# Nanobody side chains against gamma-glutamylcyclotransferase

The target is gamma-glutamylcyclotransferase from Alphaproteobacteria: MTSDVDPERVILLFSYGTLQDPAVQLACFGRLLTGEPDTVAGYRRGTITIVEAGAPDPATYPILDASDDANDRVAGVVLTLDQAGLARADDYEGPEYRRVRVRTQSGRDAWVYIRA

The starting nanobody, numbered sequentially like the target: QVKLQESGGGLVQPGESLTLSCAVSVRLSSFNGLGWYRQAPGKQREMVASIFSLGEIVYLDSVKGRFTVSRDNTKNTVKLQMNSLKPEDTAIYYCNALKAKRNLADYYWGQGTQVTVSS

Structure prediction before any mutation:
């Protein structure tokens, strides 16, 4: 009998930041990823300031917040990953971000990293 | 402050070899990517060869089999061995380092070293 196995599932990640950069993909995943332009509604782009251990100054990073205006939109790219790739994305984003599921404007079910 | 200093450029004949070297002021493990870009007059800067922290090494198609990028973590240096040089390899070559985290990528550049392959 056939069965559904999680490793066979396509994992989609909506990236609004540097995971779209081919050099970052190679650094983070060891390979280039397939990506398609898309948008997500109900979120807005902001910033987060983090003091890195051993760094002399805080650094500022892009981040998403949920928006009270359902018409707010964020442009980005939907990346295709496997489970190992998703784990690497978690490490890249770090503990100040959390993954949530969204339906993109083109109808894709994807993960997105937002403020934790 | 991160500083990258290239050396080894010069004027050579077609078919000859050069080795470029880049001294990096901090440990190489601080970066997710290390490598070389080049820019010819009137053209956009392009990646020539890069080593990424997960082990992937990427070459520009036109230099594959002729160029080899390497790193020495003990000496904090990145090298580009350029064999079988052609006139179309003439460019300013830049050492590059990439630090990427949390939806931010910082690129660090050297001042560049000229490589000229006579026609």
């Amino acid at each position: 009998m056939t069965s559904d196995v999680d490793p066979e599932r396509v994992i989609l990640l909506f990236s609004y930041g540097t995971l779209q950069d081919p050099a970052v993909q190679l650094a983070c995943f060891g390979r280039l990823l397939t990506g398609e332009p898309d948008t997500v509604a109900g979120y807005r782009r902001g910033t987060i300031t983090i003091v890195e251990a051993g760094a002399p100054d805080p650094a500022t990073y892009p981040i998403l917040d949920a928006s009270d205006d359902a018409n707010d939109r964020v442009a980005g790219v939907v990346l295709t990953l496997d489970q190992a790739g998703l784990a690497r994305a978690d490490d890249y984003e770090g503990p100040e971000y959390r993954r949530v599921r969204v339906r993109t404007q083109s109808g894709r079910d994807a993960w997105v990293y937002i403020r934790a | 402050q991160v500083k990258l200093q290239e050396s080894g450029g010069g004027l050579v004949q077609p078919g000859e070899s050069l080795t470029l070297s880049c001294a990096v002021s901090v440990r190489l493990s601080s970066f997710n990517g290390l490598g070389w870009y080049r820019q010819a007059p009137g053209k956009q800067r392009e990646m020539v060869a890069s080593i990424f922290s997960l082990g992937e090494i990427v070459y520009l198609d036109s230099v594959k089999g002729r160029f080899t990028v390497s790193r020495d973590n003990t000496k904090n240096t990145v090298k580009l061995q350029m064999n079988s040089l052609k006139p179309e390899d003439t460019a300013i070559y830049y050492c590059n380092a990439l630090k990427a985290k949390r939806n931010l990528a910082d690129y660090y550049w050297g001042q560049g070293t000229q490589v000229t392959v006579s026609s």

All structures and binding outcomes here are computed predictions, not measurements.

## CDR2, CDR3 and the target's helices

In the binder's CDR2, F52 rests against target A23, L26 and A27, and L54 against C28, F29, G30 and R88. In CDR3, L104 touches target Y61, and its backbone hydrogen-bonds to T18. Does F52->Y + L54->H + L104->Y weaken or strengthen the predicted grip?

Result: It weakens it, and the mutant cannot be placed reliably. More polar rings may suit these hydrophobic contacts poorly, though no single substitution can be blamed. The starting sequence remains the working design.

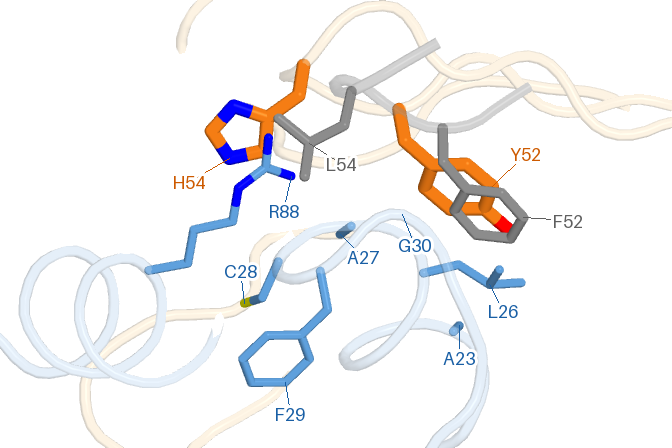
L54->H and F52->Y near target A23, L26, A27 and F29, with old side chains gray, new ones orange and target residues blue. Dashes in these pictures mark polar contacts in a single prediction; a bond that most other predictions lack is treated as absent in the text.

Binder V58 touches target L26, and binder A105 touches T18. Binder N103 lies against target Y16, G17 and P62 and hydrogen-bonds to E93. In what direction, if any, would V58->T + N103->P + A105->F move predicted binding?

Result: Sharply downward, with no dependable model of the complex. Proline restricts the backbone and phenylalanine needs room, so either could disturb CDR3.

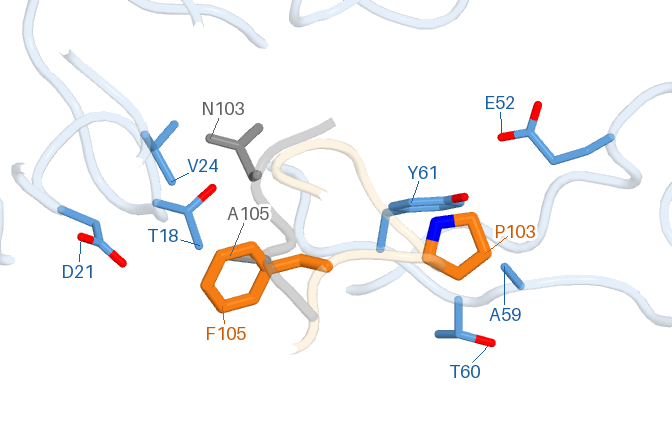
N103->P and A105->F, overlaid on the earlier pose, near target T18, D21, V24 and Y61.

Binder A105 offers target T18 only a methyl group. Might A105->H alone be expected to bind more poorly?

Result: Yes, poorer binding is expected. The mutant's placement is uncertain, but a ring probably needs more space than this site allows.

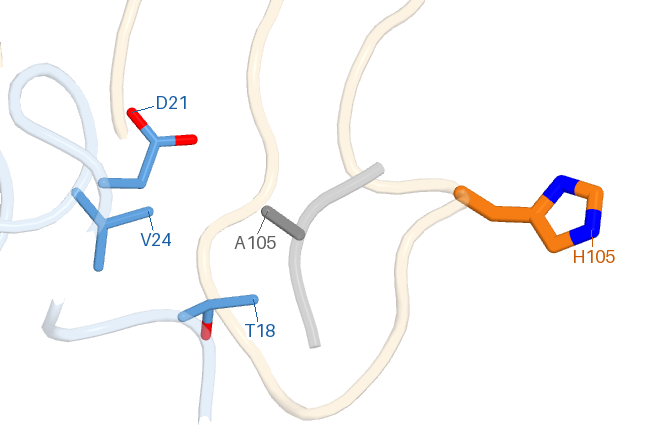
A105->H, overlaid on the earlier pose, near target T18, D21 and V24.

Binder L54 covers the target patch around F29, while binder K101 in CDR3 only grazes E52, Y61 and Y92. Would L54->G + K101->D be a predicted gain or loss?

Result: A large loss, leaving no trustworthy pose. Glycine removes a hydrophobic side chain, and aspartate may be repelled by target E52. Their effects cannot be separated.

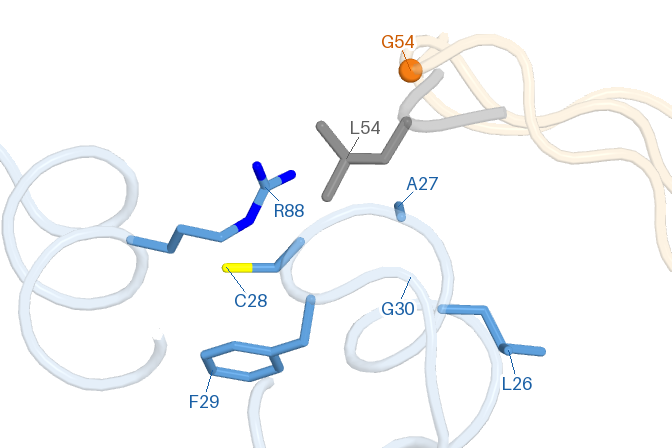
L54->G beside target C28, F29, G30 and R88.

Binder L54 reaches target C28, F29, G30 and R88. With L54->I, is modelled binding tightened or loosened?

Result: Seemingly neither. Isoleucine keeps F29 and R88 but lets go of C28 and G30, and binder F52 loses target A23. A similar hydrophobic side chain apparently suffices. The working design keeps leucine.

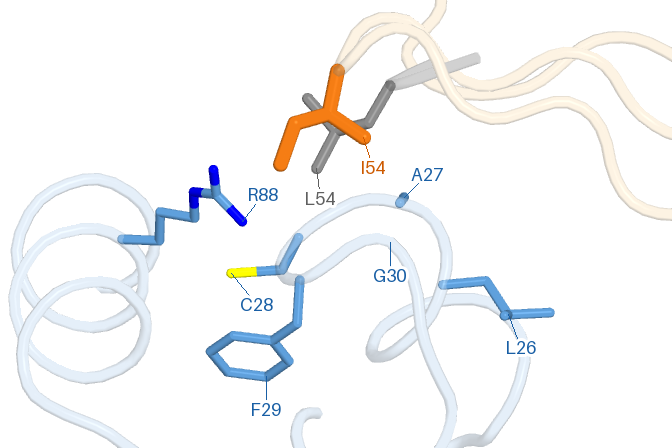
L54->I beside target C28, F29, G30 and R88.

In the binder's CDR3, L98 touches target A23, A100 touches V24 and Y92, and L104 meets T18 and Y61. Does L98->I + A100->P + L104->G weaken or strengthen the predicted grip?

Result: It weakens it greatly, and no convincing complex emerges. Stiffening one part of the loop while loosening another may spoil its shape, as well as removing a leucine contact.

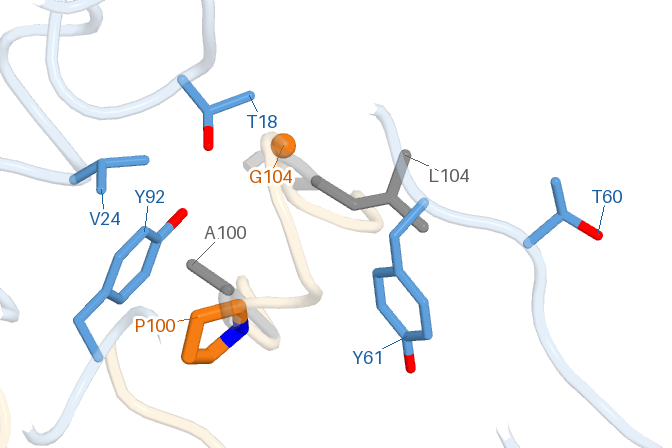
L104->G and A100->P, overlaid on the earlier pose, near target T18, V24, Y61 and Y92.

Binder F52 lays its ring against target A23, L26 and A27. In what direction, if any, would F52->Y alone move predicted binding?

Result: No direction; it stays about level. Tyrosine keeps all three contacts, so its hydroxyl seems tolerated. This points toward L54->H, L104->Y or the combination as the first mutant's problem. Phenylalanine stays.

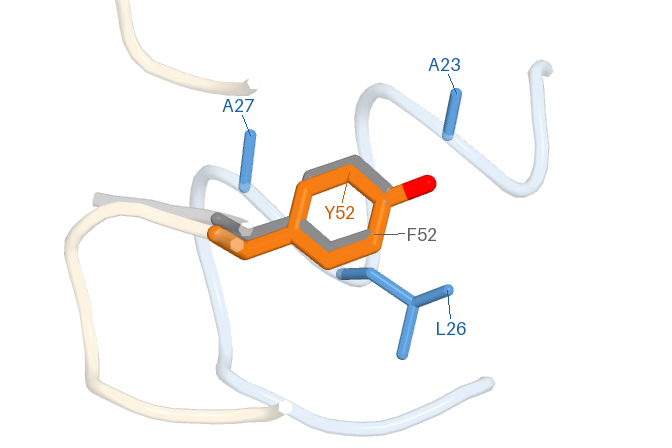
F52->Y against target A23, L26 and A27.

## CDR3 and the surface around target T18 and Y92

Binder A100 sits against target V24 and Y92. Might A100->F be expected to bind more poorly?

Result: Yes, poorer binding is expected, and the pose becomes unreliable. The neighbors are hydrophobic, but a phenyl ring is probably too large to fit among them.

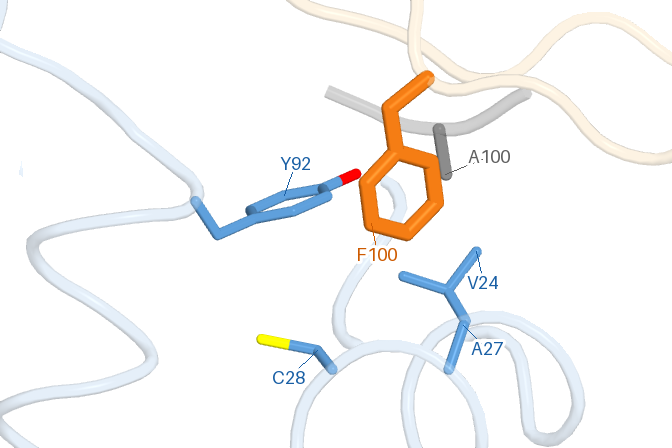
A100->F, overlaid on the earlier pose, near target V24, A27, C28 and Y92.

Binder E56 in CDR2 only brushes target L26 and G30, while binder N103 touches Y16, G17 and P62 and hydrogen-bonds to E93. Would E56->L + N103->G be a predicted gain or loss?

Result: A gain, and this mutant becomes the working design. L56 settles against target L26 and G30, and the G103 backbone hydrogen-bonds to T18 and Y92. Binder R102 gains target E93 and binder L104 gains P62, although binder A100 leaves Y92. Leucine plausibly suits the nonpolar patch better than a charge, and glycine may let the loop approach differently. Either could be responsible.

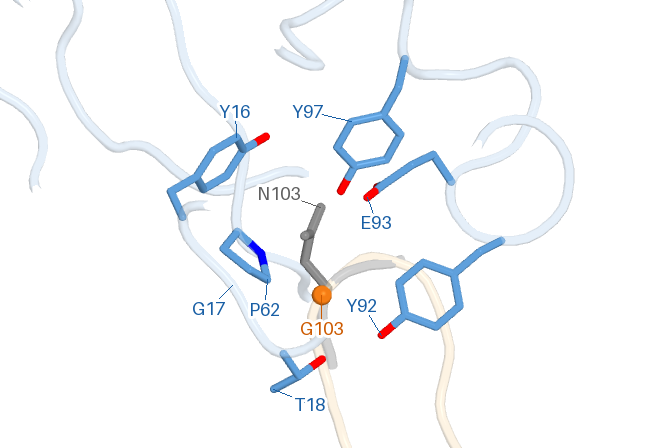
N103->G among target Y16, T18, Y92 and E93.

Binder R102 forms salt bridges with target E52 and E96, touches I50, Y61, E93 and Y97, and hydrogen-bonds to the Y92 and E93 backbones. Binder G103 bonds to T18 and Y92, and binder D106 has no lasting partner. With R102->I + G103->N + D106->R, is modelled binding tightened or loosened?

Result: Greatly tightened, by the look of it, and all three substitutions enter the working design. The binder repositions. I102 nestles among target L19, F29, A89, Y92, E93 and Y113, with backbone hydrogen bonds to T18 and L19. N103 bonds to target E93 and touches Y97, while R106 bonds to the D57 backbone. The framework joins in too, binder V2 bonding to target G54 and binder M47 touching A23.

Burying isoleucine in a largely hydrophobic pocket may outweigh the lost salt bridges, but its share of the gain is not isolated.

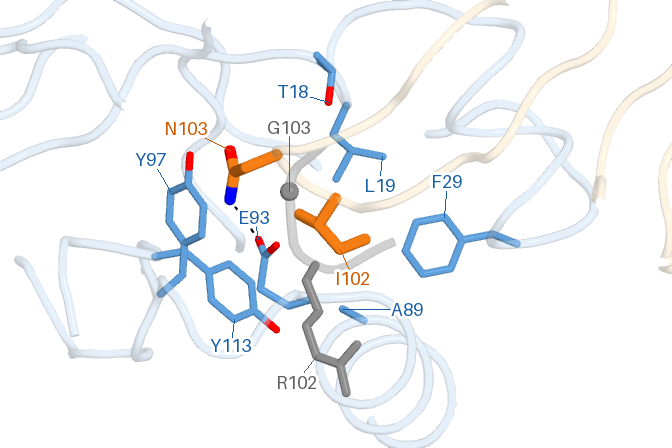
R102->I and G103->N, with the old binder overlaid on the new pose, among target L19, F29, A89, E93 and Y113.

Binder L104 now lies against target I50, Y61 and Y97, its backbone hydrogen-bonding to T18 and Y61. Does L104->G weaken or strengthen the predicted grip?

Result: It weakens it greatly. Glycine scarcely reaches T18 and Y61, and binder K101 loses its hold on target T18 and Y92. Leucine likely both covers a hydrophobic surface and steadies the loop for backbone bonding.

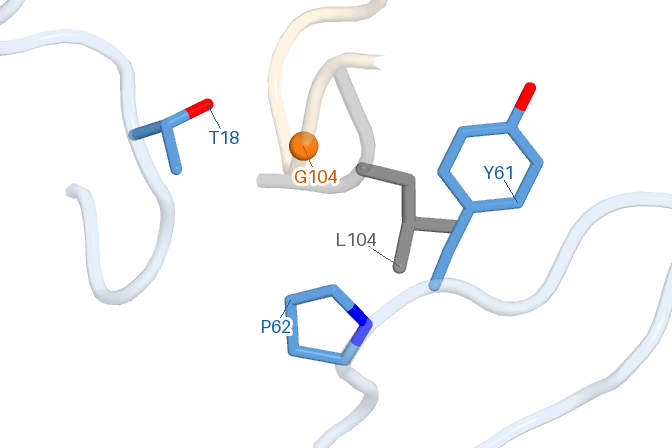
L104->G, with the old binder overlaid on the new pose, near target T18, Y61 and P62.

Binder F52 touches target L26 and A27. Binder K101 touches Y92, binder A105 touches T18 and V24, and both bond to T18 through their backbones, A105 also to Y61. In what direction, if any, would F52->V + K101->I + A105->L move predicted binding?

Result: Steeply downward, with no credible placement. Extra bulk at 105 is a suspect, as with histidine earlier, but losing the ring at 52 or branching at 101 could also matter.

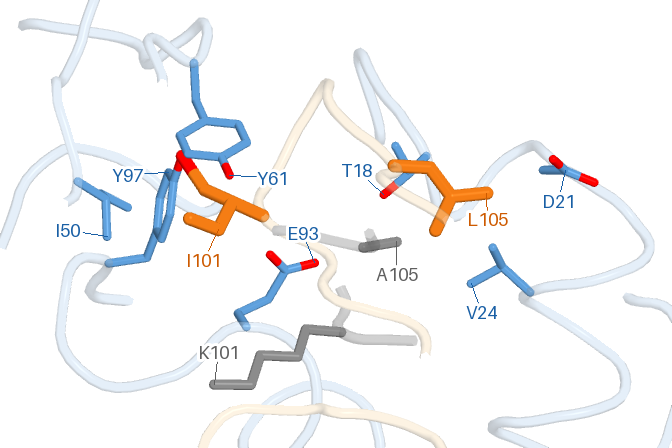
A105->L and K101->I near target T18, V24, Y61 and E93.

Binder A100 touches target V24, while binder N103 hydrogen-bonds to E93 through both backbone and side chain and leans on Y97. Might A100->V + N103->R be expected to bind more poorly?

Result: Yes, much poorer binding is expected, and the pose is unresolved. Arginine could in principle pair with target E93, but both substitutions add bulk where the loop may have little room.

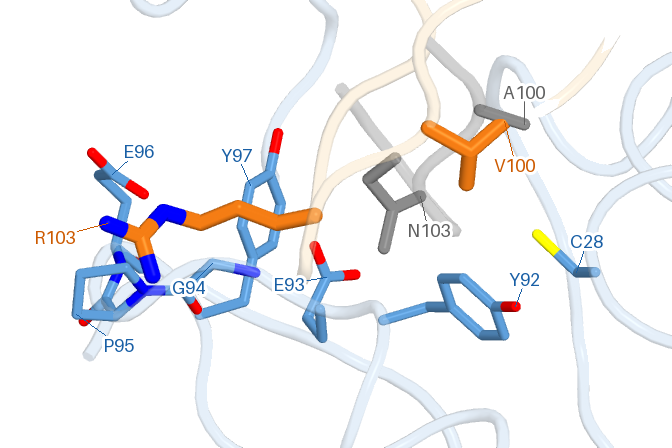
N103->R and A100->V, overlaid on the earlier pose, near target C28, Y92, E93 and Y97.

Binder N103 holds target E93 and Y97, and binder R106 hydrogen-bonds to the D57 backbone. Would N103->S + R106->S be a predicted gain or loss?

Result: A loss. S103 keeps the E93 hydrogen bonds and adds a backbone bond to T18, but S106 only skims target E52 and Y61. Binder K101 and I102 lose backbone bonds to target T18, and I102 also its bond to L19. Serine seems a closer substitute at 103 than at 106.

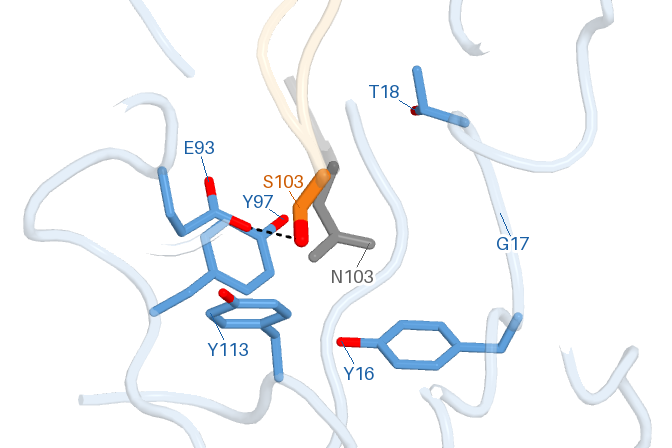
N103->S near target T18, E93 and Y97.

Binder I102 fills the pocket by target L19 and F29, binder A105 sits against T18 and V24, and binder Y108 touches A55. With I102->K + A105->W + Y108->V, is modelled binding tightened or loosened?

Result: Severely loosened, by the look of it, with no reliable structure to inspect. Burying a charge at 102 and crowding 105 are both plausible costs, and valine also removes the ring at 108.

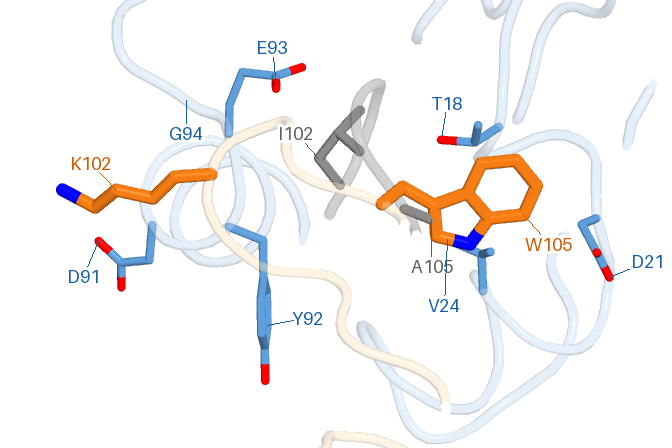
I102->K and A105->W, overlaid on the earlier pose, near target T18, V24, Y92 and E93.

## The flanking contacts of CDR2 and CDR3

Binder L56 covers target L26 and G30. Binder A105 touches T18 and V24, with backbone bonds to T18 and Y61. Does L56->E + A105->G weaken or strengthen the predicted grip?

Result: It weakens it greatly. Glutamate hardly meets L26 and G30, and G105 retains only its backbone bond to T18. Binder K99 also loses a salt bridge to target E52. Both substitutions remove nonpolar contact, so either or both may account for the drop.

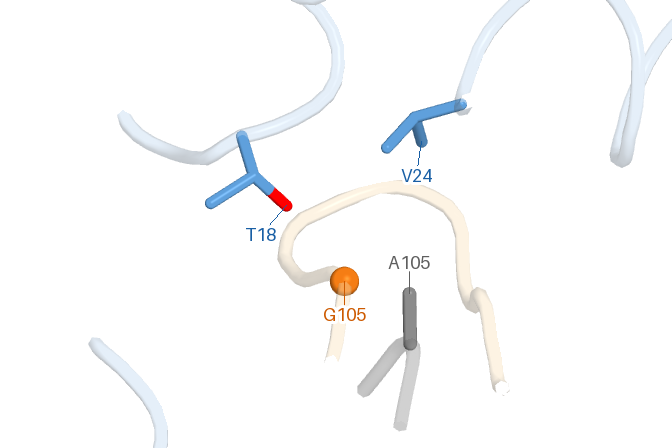
A105->G beside target T18 and V24.

Binder R106 reaches the backbone of target D57. In what direction, if any, would R106->S alone move predicted binding?

Result: Downward. Serine loses that bond and makes only glancing contact with target E52 and Y61, while binder K101 and L104 lose backbone bonds to target T18 and Y61, respectively. Arginine's reach and positive charge probably suit this acidic loop. This substitution could by itself explain the loss with the double serine mutant.

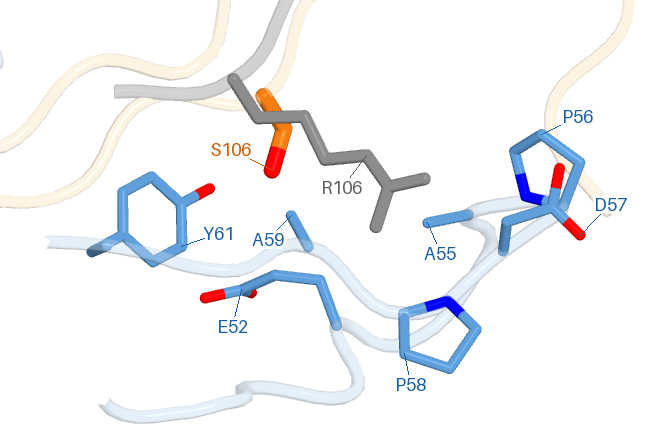
R106->S near target E52, D57 and Y61.

Binder Y107 hydrogen-bonds to target D21. Might Y107->H be expected to bind more poorly?

Result: No; it should bind better, and histidine joins the working design. The D21 bond persists, while binder N32, K99 and A100 lose contacts with target A27, E52 and V24, respectively. The smaller ring may fit better, but the contacts do not explain the gain.

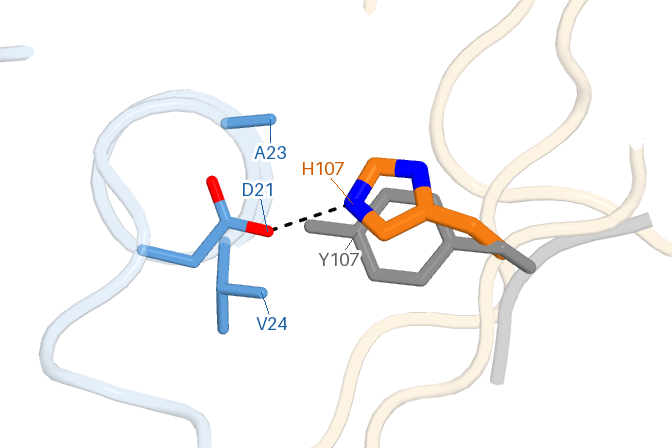
Y107->H near target D21, A23 and V24.

## The whole interface

The best design carries E56->L + R102->I + D106->R + Y107->H, with position 103 back at asparagine. It is predicted to bind far better than the start, and its modelled interface is confident.

Its sequence is: QVKLQESGGGLVQPGESLTLSCAVSVRLSSFNGLGWYRQAPGKQREMVASIFSLGLIVYLDSVKGRFTVSRDNTKNTVKLQMNSLKPEDTAIYYCNALKAKINLARHYWGQGTQVTVSS

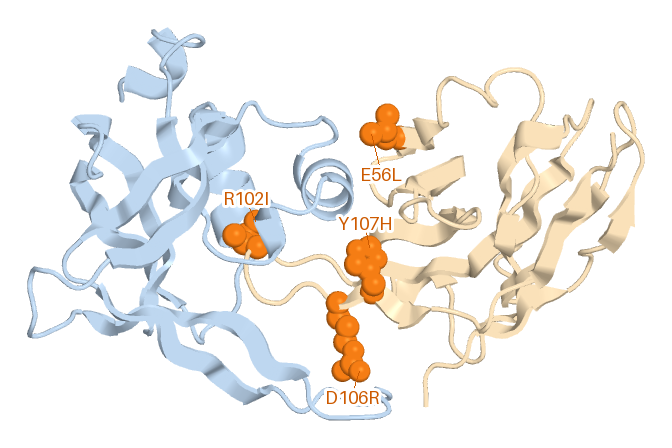
The final complex, with the target pale blue, the binder pale orange and side chains that differ from the start as orange spheres.

The predictions favor a CDR3 that combines hydrophobic anchors with backbone hydrogen bonds around target T18. Binder I102 occupies the pocket lined by target L19, F29, A89, Y92 and Y113, and binder L104 covers I50, Y61 and Y97. The evidence for L104 is more direct, since I102 only changes alongside other residues.

Around these anchors, the models favor alanine at binder positions 100 and 105 and a compact polar residue at 103, facing target E93. They prefer arginine at 106, reaching the target D57 backbone, and histidine at 107, bonding to target D21. In CDR2 they favor nonpolar cover for target A23 through G30: an aromatic ring at 52, leucine or isoleucine at 54, and probably leucine at 56.

The clearest things to avoid are bulky rings at binder positions 100 and 105, glycine at 104 and serine at 106. Proline within CDR3, lysine at 102 and a return to glutamate at 56 also accompany predicted losses, though only in combination with other substitutions.